The target is an ester cyclase, and the binder is a 124-residue nanobody. The site is a patch of the target's surface where helices, loops and strands meet, and the nanobody approaches it mainly through its CDR2 and CDR3 loops.

Target sequence: MRYNHANRKKKSLIRRFVQEVQNQHELQRVGEFMDTQMIDHFYDAQGMPQPNDAVEAFKKFYSGMLAAFPDLTVTIHDIITEGEKVVTYKTFHGTHQGTFKGFPPSGRKISVDVIDIFRLENGKFVEHWAVVDWMSLMQQIGAISQPEL

Starting nanobody: QVQLVESGGGLVQPGGSLRLSCAASGFTLSFLSFAWFRQAPGKEREGVSWLLTRAGLITYVDSVKDRFTISRHNANNTVYLQMNMLKPEDTAIYYCAAFTGVYIDRYGRPEYYWGQGTQVTVSS

Folding the sequences together gives this model.
């Protein structure tokens, strides 16, 4: 039988990160949640090198997202824990008001599903994986065509 | 409750300038993020500029970039929108808005606090 208090602590940490950092945009507080040496497979999956400082890399990435989507928010649908890992199923919401990946603002609202997996150690994120529905995002802002049926 | 009062609107010729003010009360300026929105006749309200306080970011829609500047003065709890090189298409009611991200509806929308609006008219 798993210990409920250990799982509640992991879920609470993730909920605080989403609320305080991702929704309230307190980017100066990322280091309270994330180890500077966190291994982020998000970069590997995109063919990019690991950053030297994961906290600063997240701040830079999220600042870029906020520049394009100033009202960016996150709703959590589910949080699943197993061992040291926490999985979140989330939707990111926003309005395309700034240049994103070279595409000028469309003014369109976006709703993008994301799955994040964090491994936790000593109350901090130390490893991360993500699946982001980039195709849907790019279609929603009009940067690529919807597939014809 | 947060109250926002806009001022500084008026009639101006194309190429002219106006400075809009948004006086905030009921909250400290240091916790609120601010936006300027505008609504032209017969159109939906659209965002113009954002001052994302906790993120430390300022953004603008492309159509006003390099012409409009958002700023704030914490000492008098006021947010400004300096509008230069005004064009007839800038004619609208301008609204100041504030939000925190603490309250988000089921569609992911943050709760906004709105001012009453100030009219800006750009015509020859």
């Amino acid at each position: 039988m798993r210990y409920n208090h250990a799982n509640r602590k992991k879920k609470s940490l993730i909920r605080r990160f989403v609320q305080e950092v991702q929704n309230q945009h307190e980017l100066q507080r990322v280091g309270e949640f994330m180890d500077t040496q966190m291994i982020d497979h998000f970069y590997d999956a995109q063919g990019m090198p690991q950053p030297n400082d994961a906290v600063e890399a997240f701040k830079k990435f999220y600042s870029g997202m906020l520049a394009a989507f100033p009202d960016l928010t996150v709703t959590i649908h589910d949080i699943i824990t197993e061992g040291e890992k926490v999985v979140t199923y989330k939707t990111f919401h926003g309005t395309h008001q700034g240049t994103f990946k070279g595409f000028p603002p469309s003014g369109r609202k976006i709703s993008v599903d994301v799955i994040d997996i964090f491994r936790l150690e000593n109350g901090k994120f130390v490893e991360h994986w993500a699946v982001v529905d980039w195709m849907s995002l790019m279609q929603q802002i009009g940067a690529i065509s919807q597939p014809e049926l | 409750q947060v109250q926002l009062v806009e001022s500084g609107g008026g009639l101006v010729q194309p190429g002219g300038s106006l400075r809009l003010s948004c006086a905030a009360s009921g909250f400290t300026l240091s916790f609120l993020s601010f936006a300027w929105f505008r609504q032209a006749p017969g159109k939906e309200r659209e965002g113009v500029s954002w001052l994302l306080t906790r993120a430390g970011l300022i953004t603008y829609v492309d159509s006003v970039k390099d012409r409009f500047t958002i700023s704030r003065h914490n000492a008098n709890n006021t947010v400004y929108l300096q509008m230069n090189m005004l064009k007839p298409e800038d004619t609208a009611i301008y609204y100041c808005a504030a939000f925190t991200g603490v309250y988000i509806d089921r569609y992911g929308r943050p709760e906004y606090y709105w001012g009453q609006g100030t009219q800006v008219t750009v015509s020859s």

All structures and binding outcomes here are computed, not measured. Residues are numbered sequentially along each chain, without an antibody numbering scheme. Each variant makes one change to the current lead, which is initially the starting nanobody.

Ala55Met lengthens a CDR2 residue that touches the target's Leu27 and shares a backbone hydrogen bond with its His25. Given this change, the variant is expected to bind far more weakly than the current lead. No reliable pose emerges, perhaps because methionine needs room where the two backbones come close.

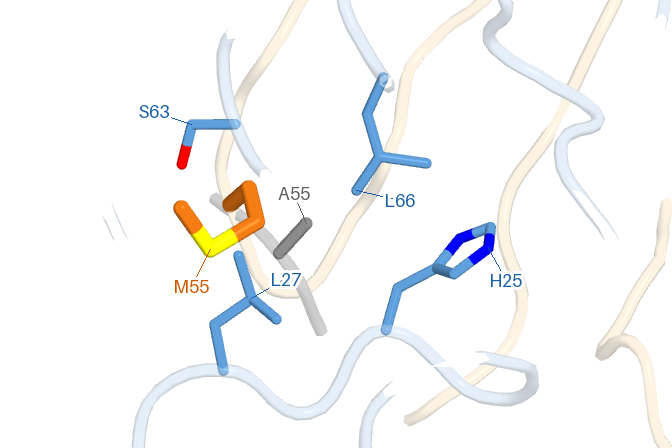
Ala55Met, with the old side chain in gray, the new one in orange and the target's His25, Leu27, Ser63 and Leu66 in blue. These views use one predicted model apiece and draw its polar contacts as dashes; some don't hold up in repeat predictions, and the text doesn't count them.

Arg54Leu replaces the neighboring arginine, which lies against the target's Gln24 and Glu26, hydrogen bonding to the first and forming a salt bridge with the second. Predicted binding drops sharply, and the complex becomes uncertain. Leucine can supply neither polar interaction, which is the likely cost.

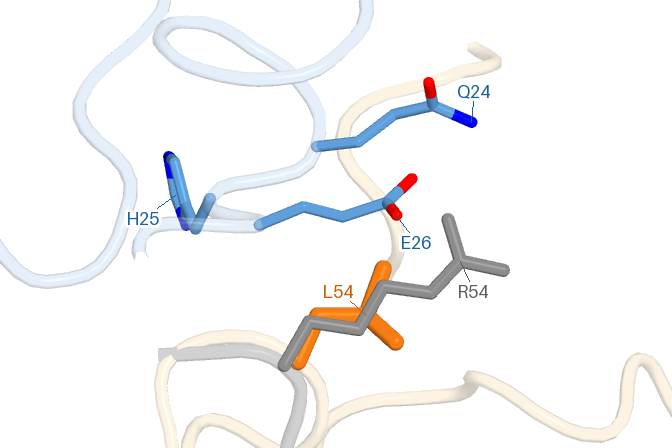
Arg54Leu beside the target's Gln24, His25 and Glu26.

Leu52Phe puts an aromatic ring in CDR2 where leucine rests on the target's Leu66 and Pro70. The prediction is much weaker binding than the current lead's, with no dependable placement of the nanobody. The ring is still hydrophobic, so its size or shape is probably at fault.

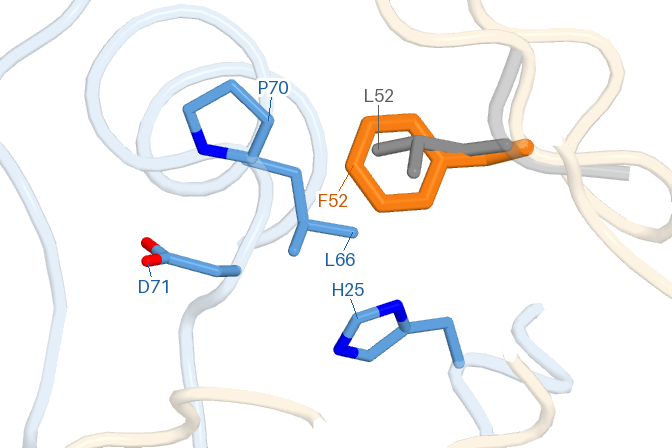
Leu52Phe laid onto the earlier design's pose, with the target's His25, Leu66, Pro70 and Asp71.

Gly101His adds a side chain in CDR3, where glycine offers only a backbone hydrogen bond to the target's Gln19. The change strengthens predicted binding, and this variant becomes the current lead. Histidine hydrogen bonds to the target's Asn23 backbone and lies against Gln24 and His25, plausibly using space that glycine left empty. Other contacts shift too: the binder's Phe99 now meets the target's Asp71, and its Ala55 leans on His25 instead of Leu27.

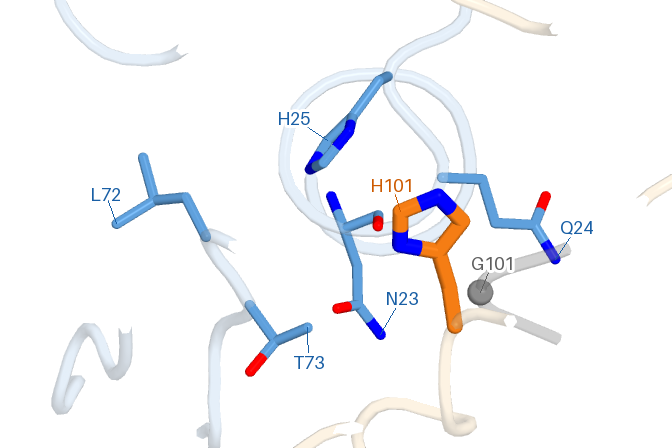
Gly101His among the target's Asn23, Gln24, His25, Leu72 and Thr73.

Val102Asn makes the next CDR3 residue polar. In the current lead, this valine's backbone hydrogen bonds to the target's Asn23. The variant is expected to bind about equally well, and valine stays. Asparagine only grazes the target's Gln19 and Gln24. Elsewhere the binder's Tyr107 gains a backbone hydrogen bond while its Ile104 loses contacts, shifts that may cancel out.

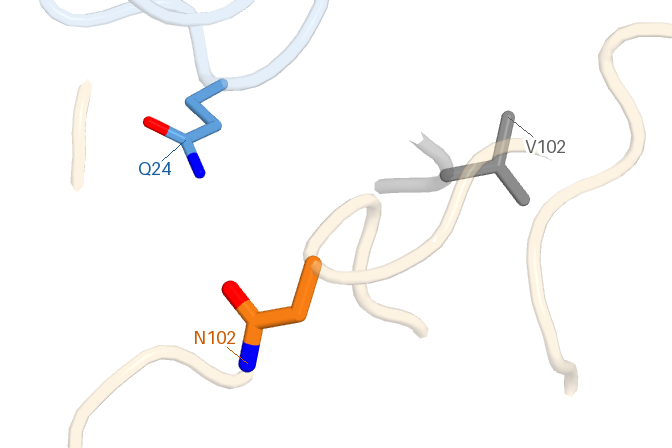
Val102Asn near the target's Gln24, with the old binder laid onto the new pose.

Arg54Val puts a short, branched side chain in place of the arginine that engages the target's Gln24 and Glu26. Modelled binding falls steeply, and no trustworthy pose remains. As with leucine, a hydrocarbon seems a poor partner for this polar, acidic spot.

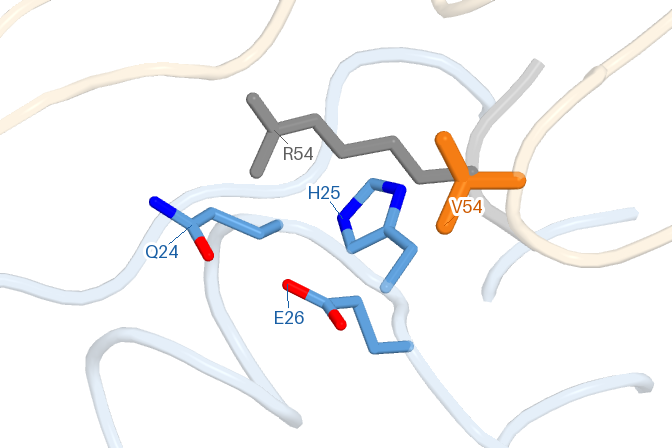
Arg54Val with the target's Gln24, His25 and Glu26.

Trp50Ile shrinks a CDR2 residue whose ring lies against the target's Pro70 and Gln97. Binding is predicted to be far weaker than in the current lead, and the pose is unresolved. Aromatic faces often stack well on proline, and isoleucine probably cannot cover the same surface.

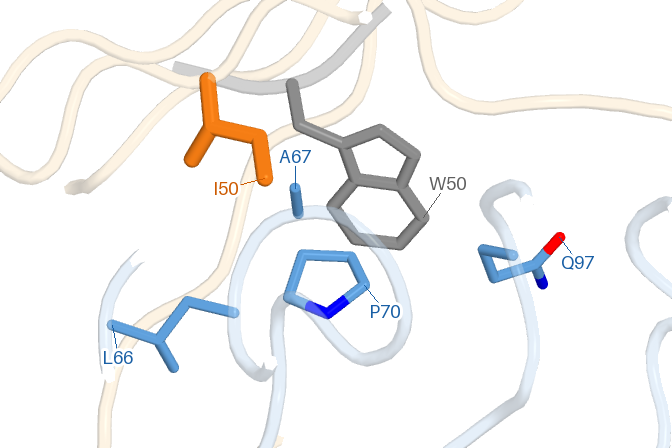
Trp50Ile near the target's Leu66, Ala67, Pro70 and Gln97.

Thr59Tyr enlarges a CDR2 residue that touches Ala67 on a target helix. This greatly weakens predicted binding. Tyrosine does hydrogen bond to the target's Ser63 backbone and contact Leu66 and Ala67, but the binder's Leu57 loses its hold on Leu66. The ring may displace a useful neighbor, though the contacts alone do not explain so large a loss.

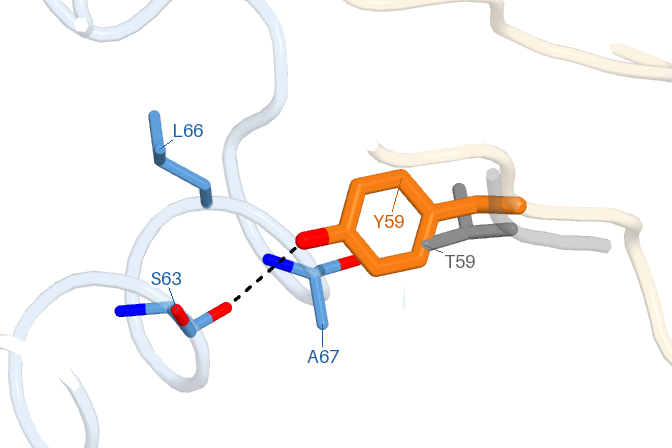
Thr59Tyr alongside the target's Ser63, Leu66 and Ala67.

Leu57Asn swaps the leucine resting on the target's Leu66 for a polar residue of similar size. The variant is expected to fall far short of the current lead in binding. Its placement is unreliable, and a likely reason is that an amide gains little by giving up water to face a hydrophobic side chain.

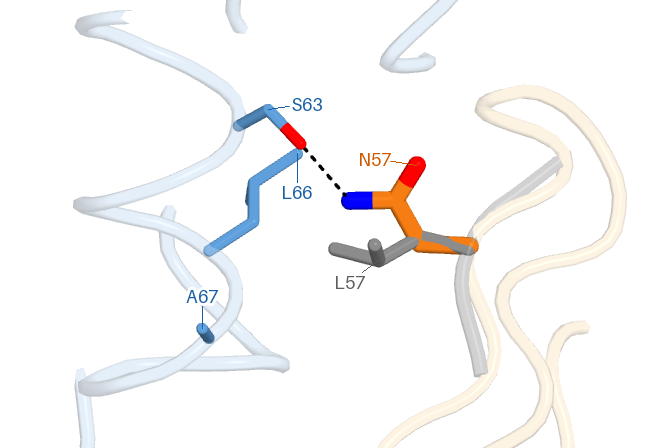
Leu57Asn with the target's Ser63, Leu66 and Ala67.

Ala55Ile adds branched bulk where alanine sits against the target's His25, bonded backbone to backbone. Computed binding goes down heavily, again without a credible pose. Together with the methionine result, this suggests that the position has little room to spare.

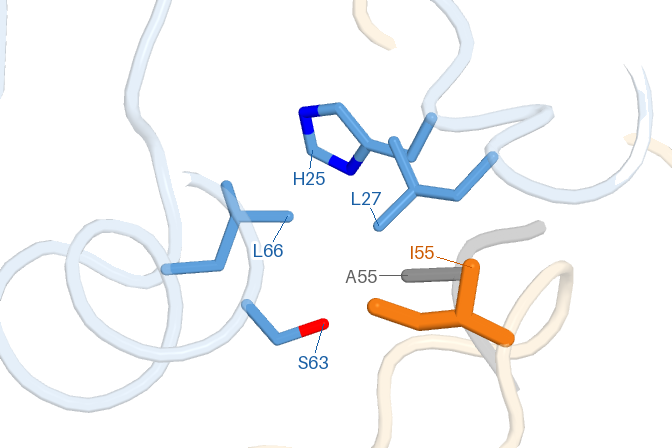
Ala55Ile among the target's His25, Leu27, Ser63 and Leu66.

Tyr103Lys exchanges a CDR3 ring that touches the target's Gln19 for a flexible, positively charged chain. The prediction is weaker binding relative to the current lead. Lysine finds no lasting partner, and the binder's Ile104 loses contact with the target's Arg15, Val18 and Gln19. The tyrosine may help hold this stretch of loop in place.

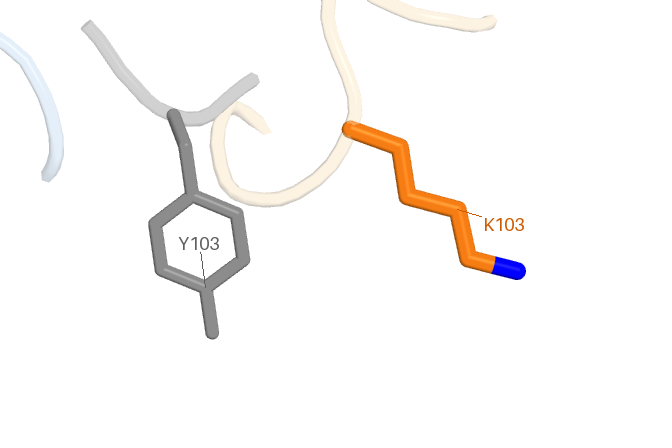
Tyr103Lys, with the old binder laid onto the new pose and no target residue close enough to draw.

Phe99Met removes the CDR3 ring that lies against the target's Asp71. The change weakens modelled binding by a wide margin. Methionine merely brushes the target's His25, and the binder's Ile104 sheds the same contacts as before, although its Leu32 now reaches the target's Gln24. A rigid ring may support CDR3 in a way that a flexible chain cannot.

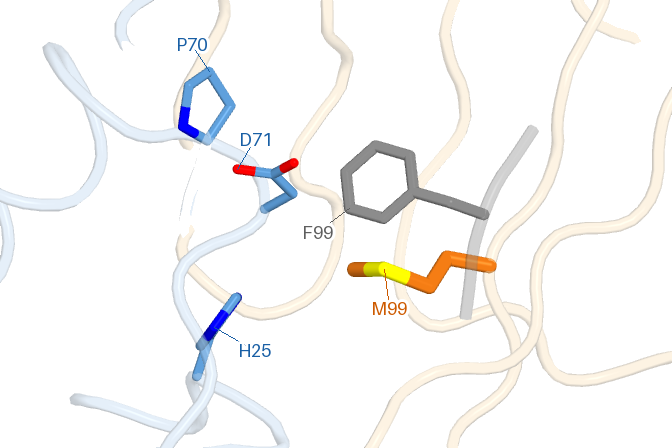
Phe99Met near the target's His25, Pro70 and Asp71.

Leu52Tyr brings a hydroxyl-bearing ring to the leucine's place on the target's Leu66 and Pro70. This variant is expected to bind much less well than the current lead, and it has no convincing pose. Both aromatic replacements fare badly, pointing to a space better shaped for leucine.

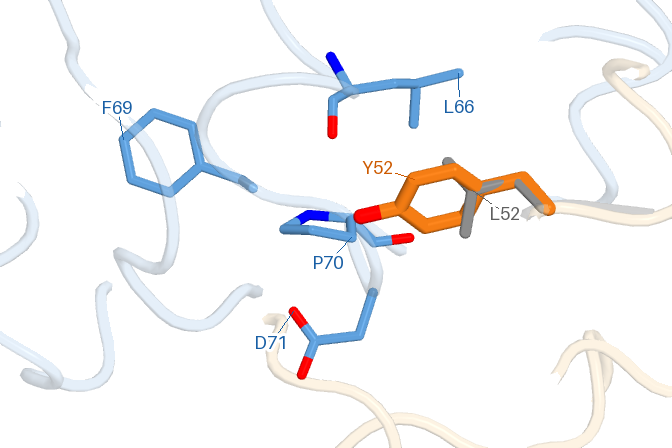
Leu52Tyr laid onto the earlier design's pose, with the target's Leu66, Phe69, Pro70 and Asp71.

Arg109Tyr replaces a CDR3 arginine that contacts the target's His93 and Lys109 and hydrogen bonds to the backbones of its Gly94 and Ile110. Predicted binding goes up, so the change joins Gly101His in the current lead. Tyrosine lies against all of these residues and keeps the bond to Ile110, while the binder's Tyr107 regains a backbone hydrogen bond to His93. The ring probably fits this surface better, and it removes a positive charge beside a target lysine. The binder's Ile104 loses its Arg15, Val18 and Gln19 contacts here too, so their loss alone is unlikely to explain the earlier setbacks.

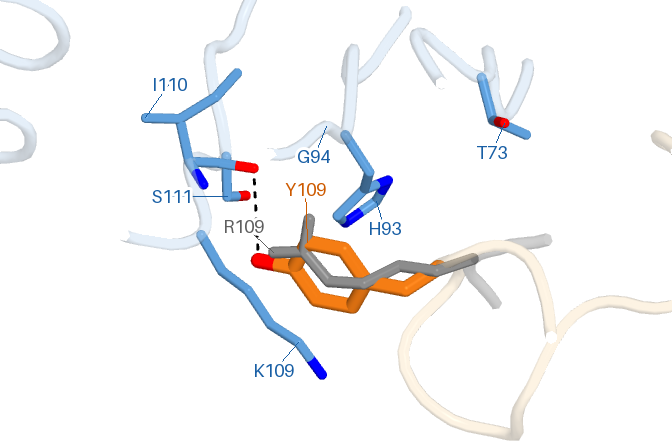
Arg109Tyr with the target's Thr73, His93, Gly94, Lys109, Ile110 and Ser111.

His101Asn revisits the histidine, which now touches the target's Asn23 and His25 and hydrogen bonds to the Asn23 backbone. Binding is predicted to improve, and the variant takes over as the current lead. Asparagine preserves that bond and adds others to the target's His25 and the backbone of Leu72. Its compact amide can both donate and accept hydrogen bonds, which seems to suit bridging these separate stretches of the target. The gain comes even though the binder's Leu52 slips off Leu66.

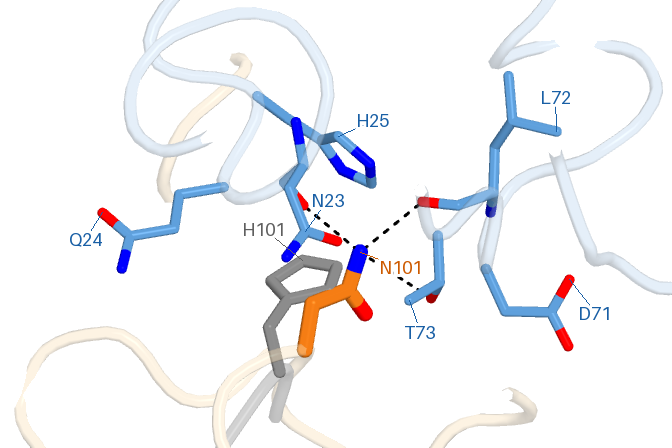
His101Asn among the target's Asn23, Gln24, His25, Asp71, Leu72 and Thr73.

Arg54Thr offers a small polar side chain where arginine bonds to the target's Gln24 and Glu26. It weakens predicted binding. Threonine hydrogen bonds to the Gln24 backbone, but the salt bridge is gone, the likely common thread in every replacement here. The loss is milder than with leucine or valine, though those were made on earlier leads.

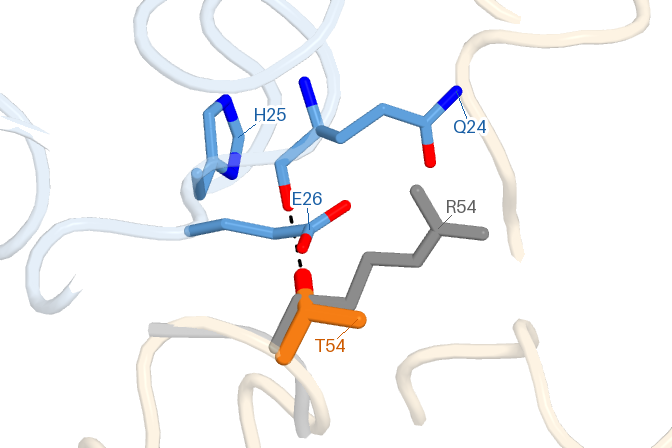
Arg54Thr beside the target's Gln24, His25 and Glu26.

Ile104Leu moves a branch on a CDR3 side chain that now only skims the target's Thr73. The variant is expected to roughly match the current lead in binding, and it is not carried forward. Leucine settles against Thr73, as does the binder's Asn101, and further contacts appear elsewhere. Extra contacts evidently need not bring a predicted gain.

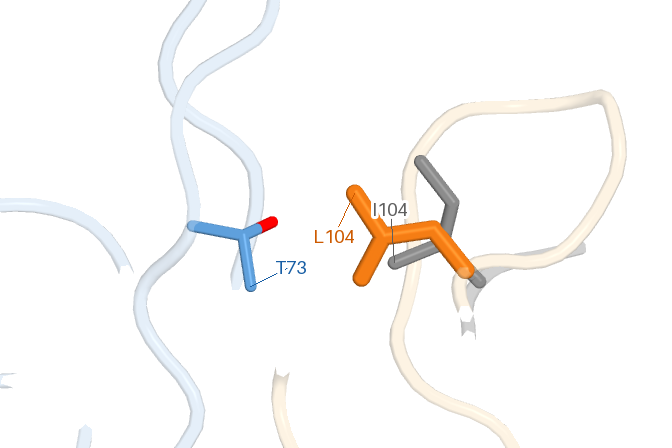
Ile104Leu next to the target's Thr73.

Tyr112Arg introduces a positive charge where a CDR3 tyrosine both rests on and hydrogen bonds to the target's Asp71. Computed binding goes down. Arginine forms a salt bridge with Asp71, but that apparently does not repay the loss of the ring's close fit and its hydrogen bond.

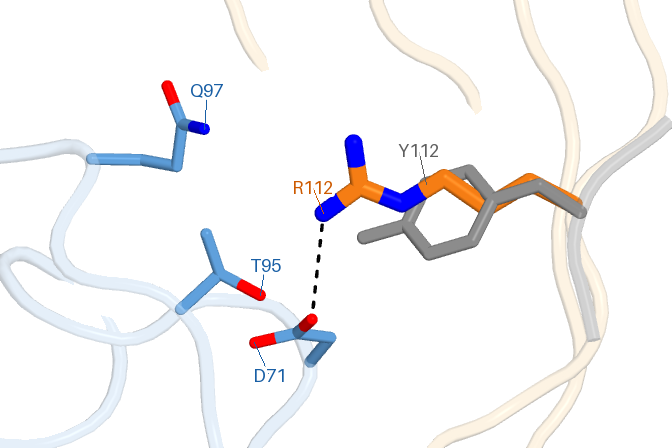
Tyr112Arg near the target's Asp71, Thr95 and Gln97.

The best design overall is Gly101Asn/Arg109Tyr, with position 101 reached by way of histidine. It is predicted to bind far better than the starting nanobody, and its interface is modelled with confidence.

Final nanobody: QVQLVESGGGLVQPGGSLRLSCAASGFTLSFLSFAWFRQAPGKEREGVSWLLTRAGLITYVDSVKDRFTISRHNANNTVYLQMNMLKPEDTAIYYCAAFTNVYIDRYGYPEYYWGQGTQVTVSS

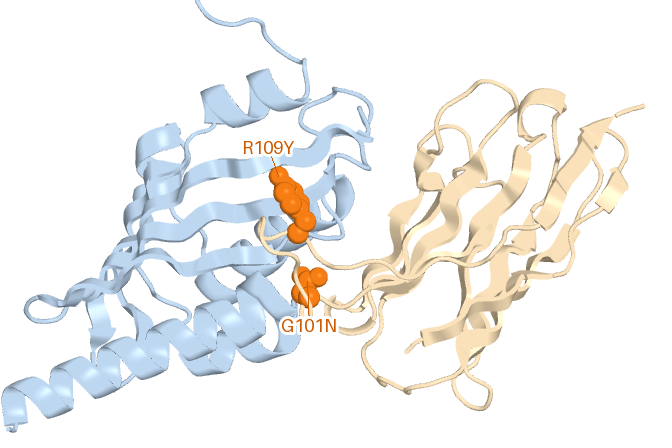
The whole final complex, with the target in pale blue, the binder in pale orange and the Gly101Asn/Arg109Tyr side chains as orange spheres.

Against this target, the predictions favor keeping CDR2 as it starts. That means the broad ring of Trp50 and the aliphatic Leu52 on the target's Pro70, a long, positive Arg54 for its Glu26, and a small Ala55 where the backbones pair. Along the target's helix, they favor hydrophobic Leu57 on Leu66 and compact Thr59 on Ala67.

The predicted gains lie in CDR3, with a small hydrogen-bonding amide at 101 and a tyrosine at 109 that covers the target's strand surface while bonding to its backbone. The binder's Phe99 and Tyr112 are best kept around the target's Asp71, and tyrosine is preferred over lysine at 103, while 102 and 104 tolerate the changes tried. The predictions argue against adding bulk at 52, 55 or 59, making 57 polar, removing the charge at 54, or trading the interface's aromatic rings for smaller or more flexible side chains, even when a salt bridge is on offer.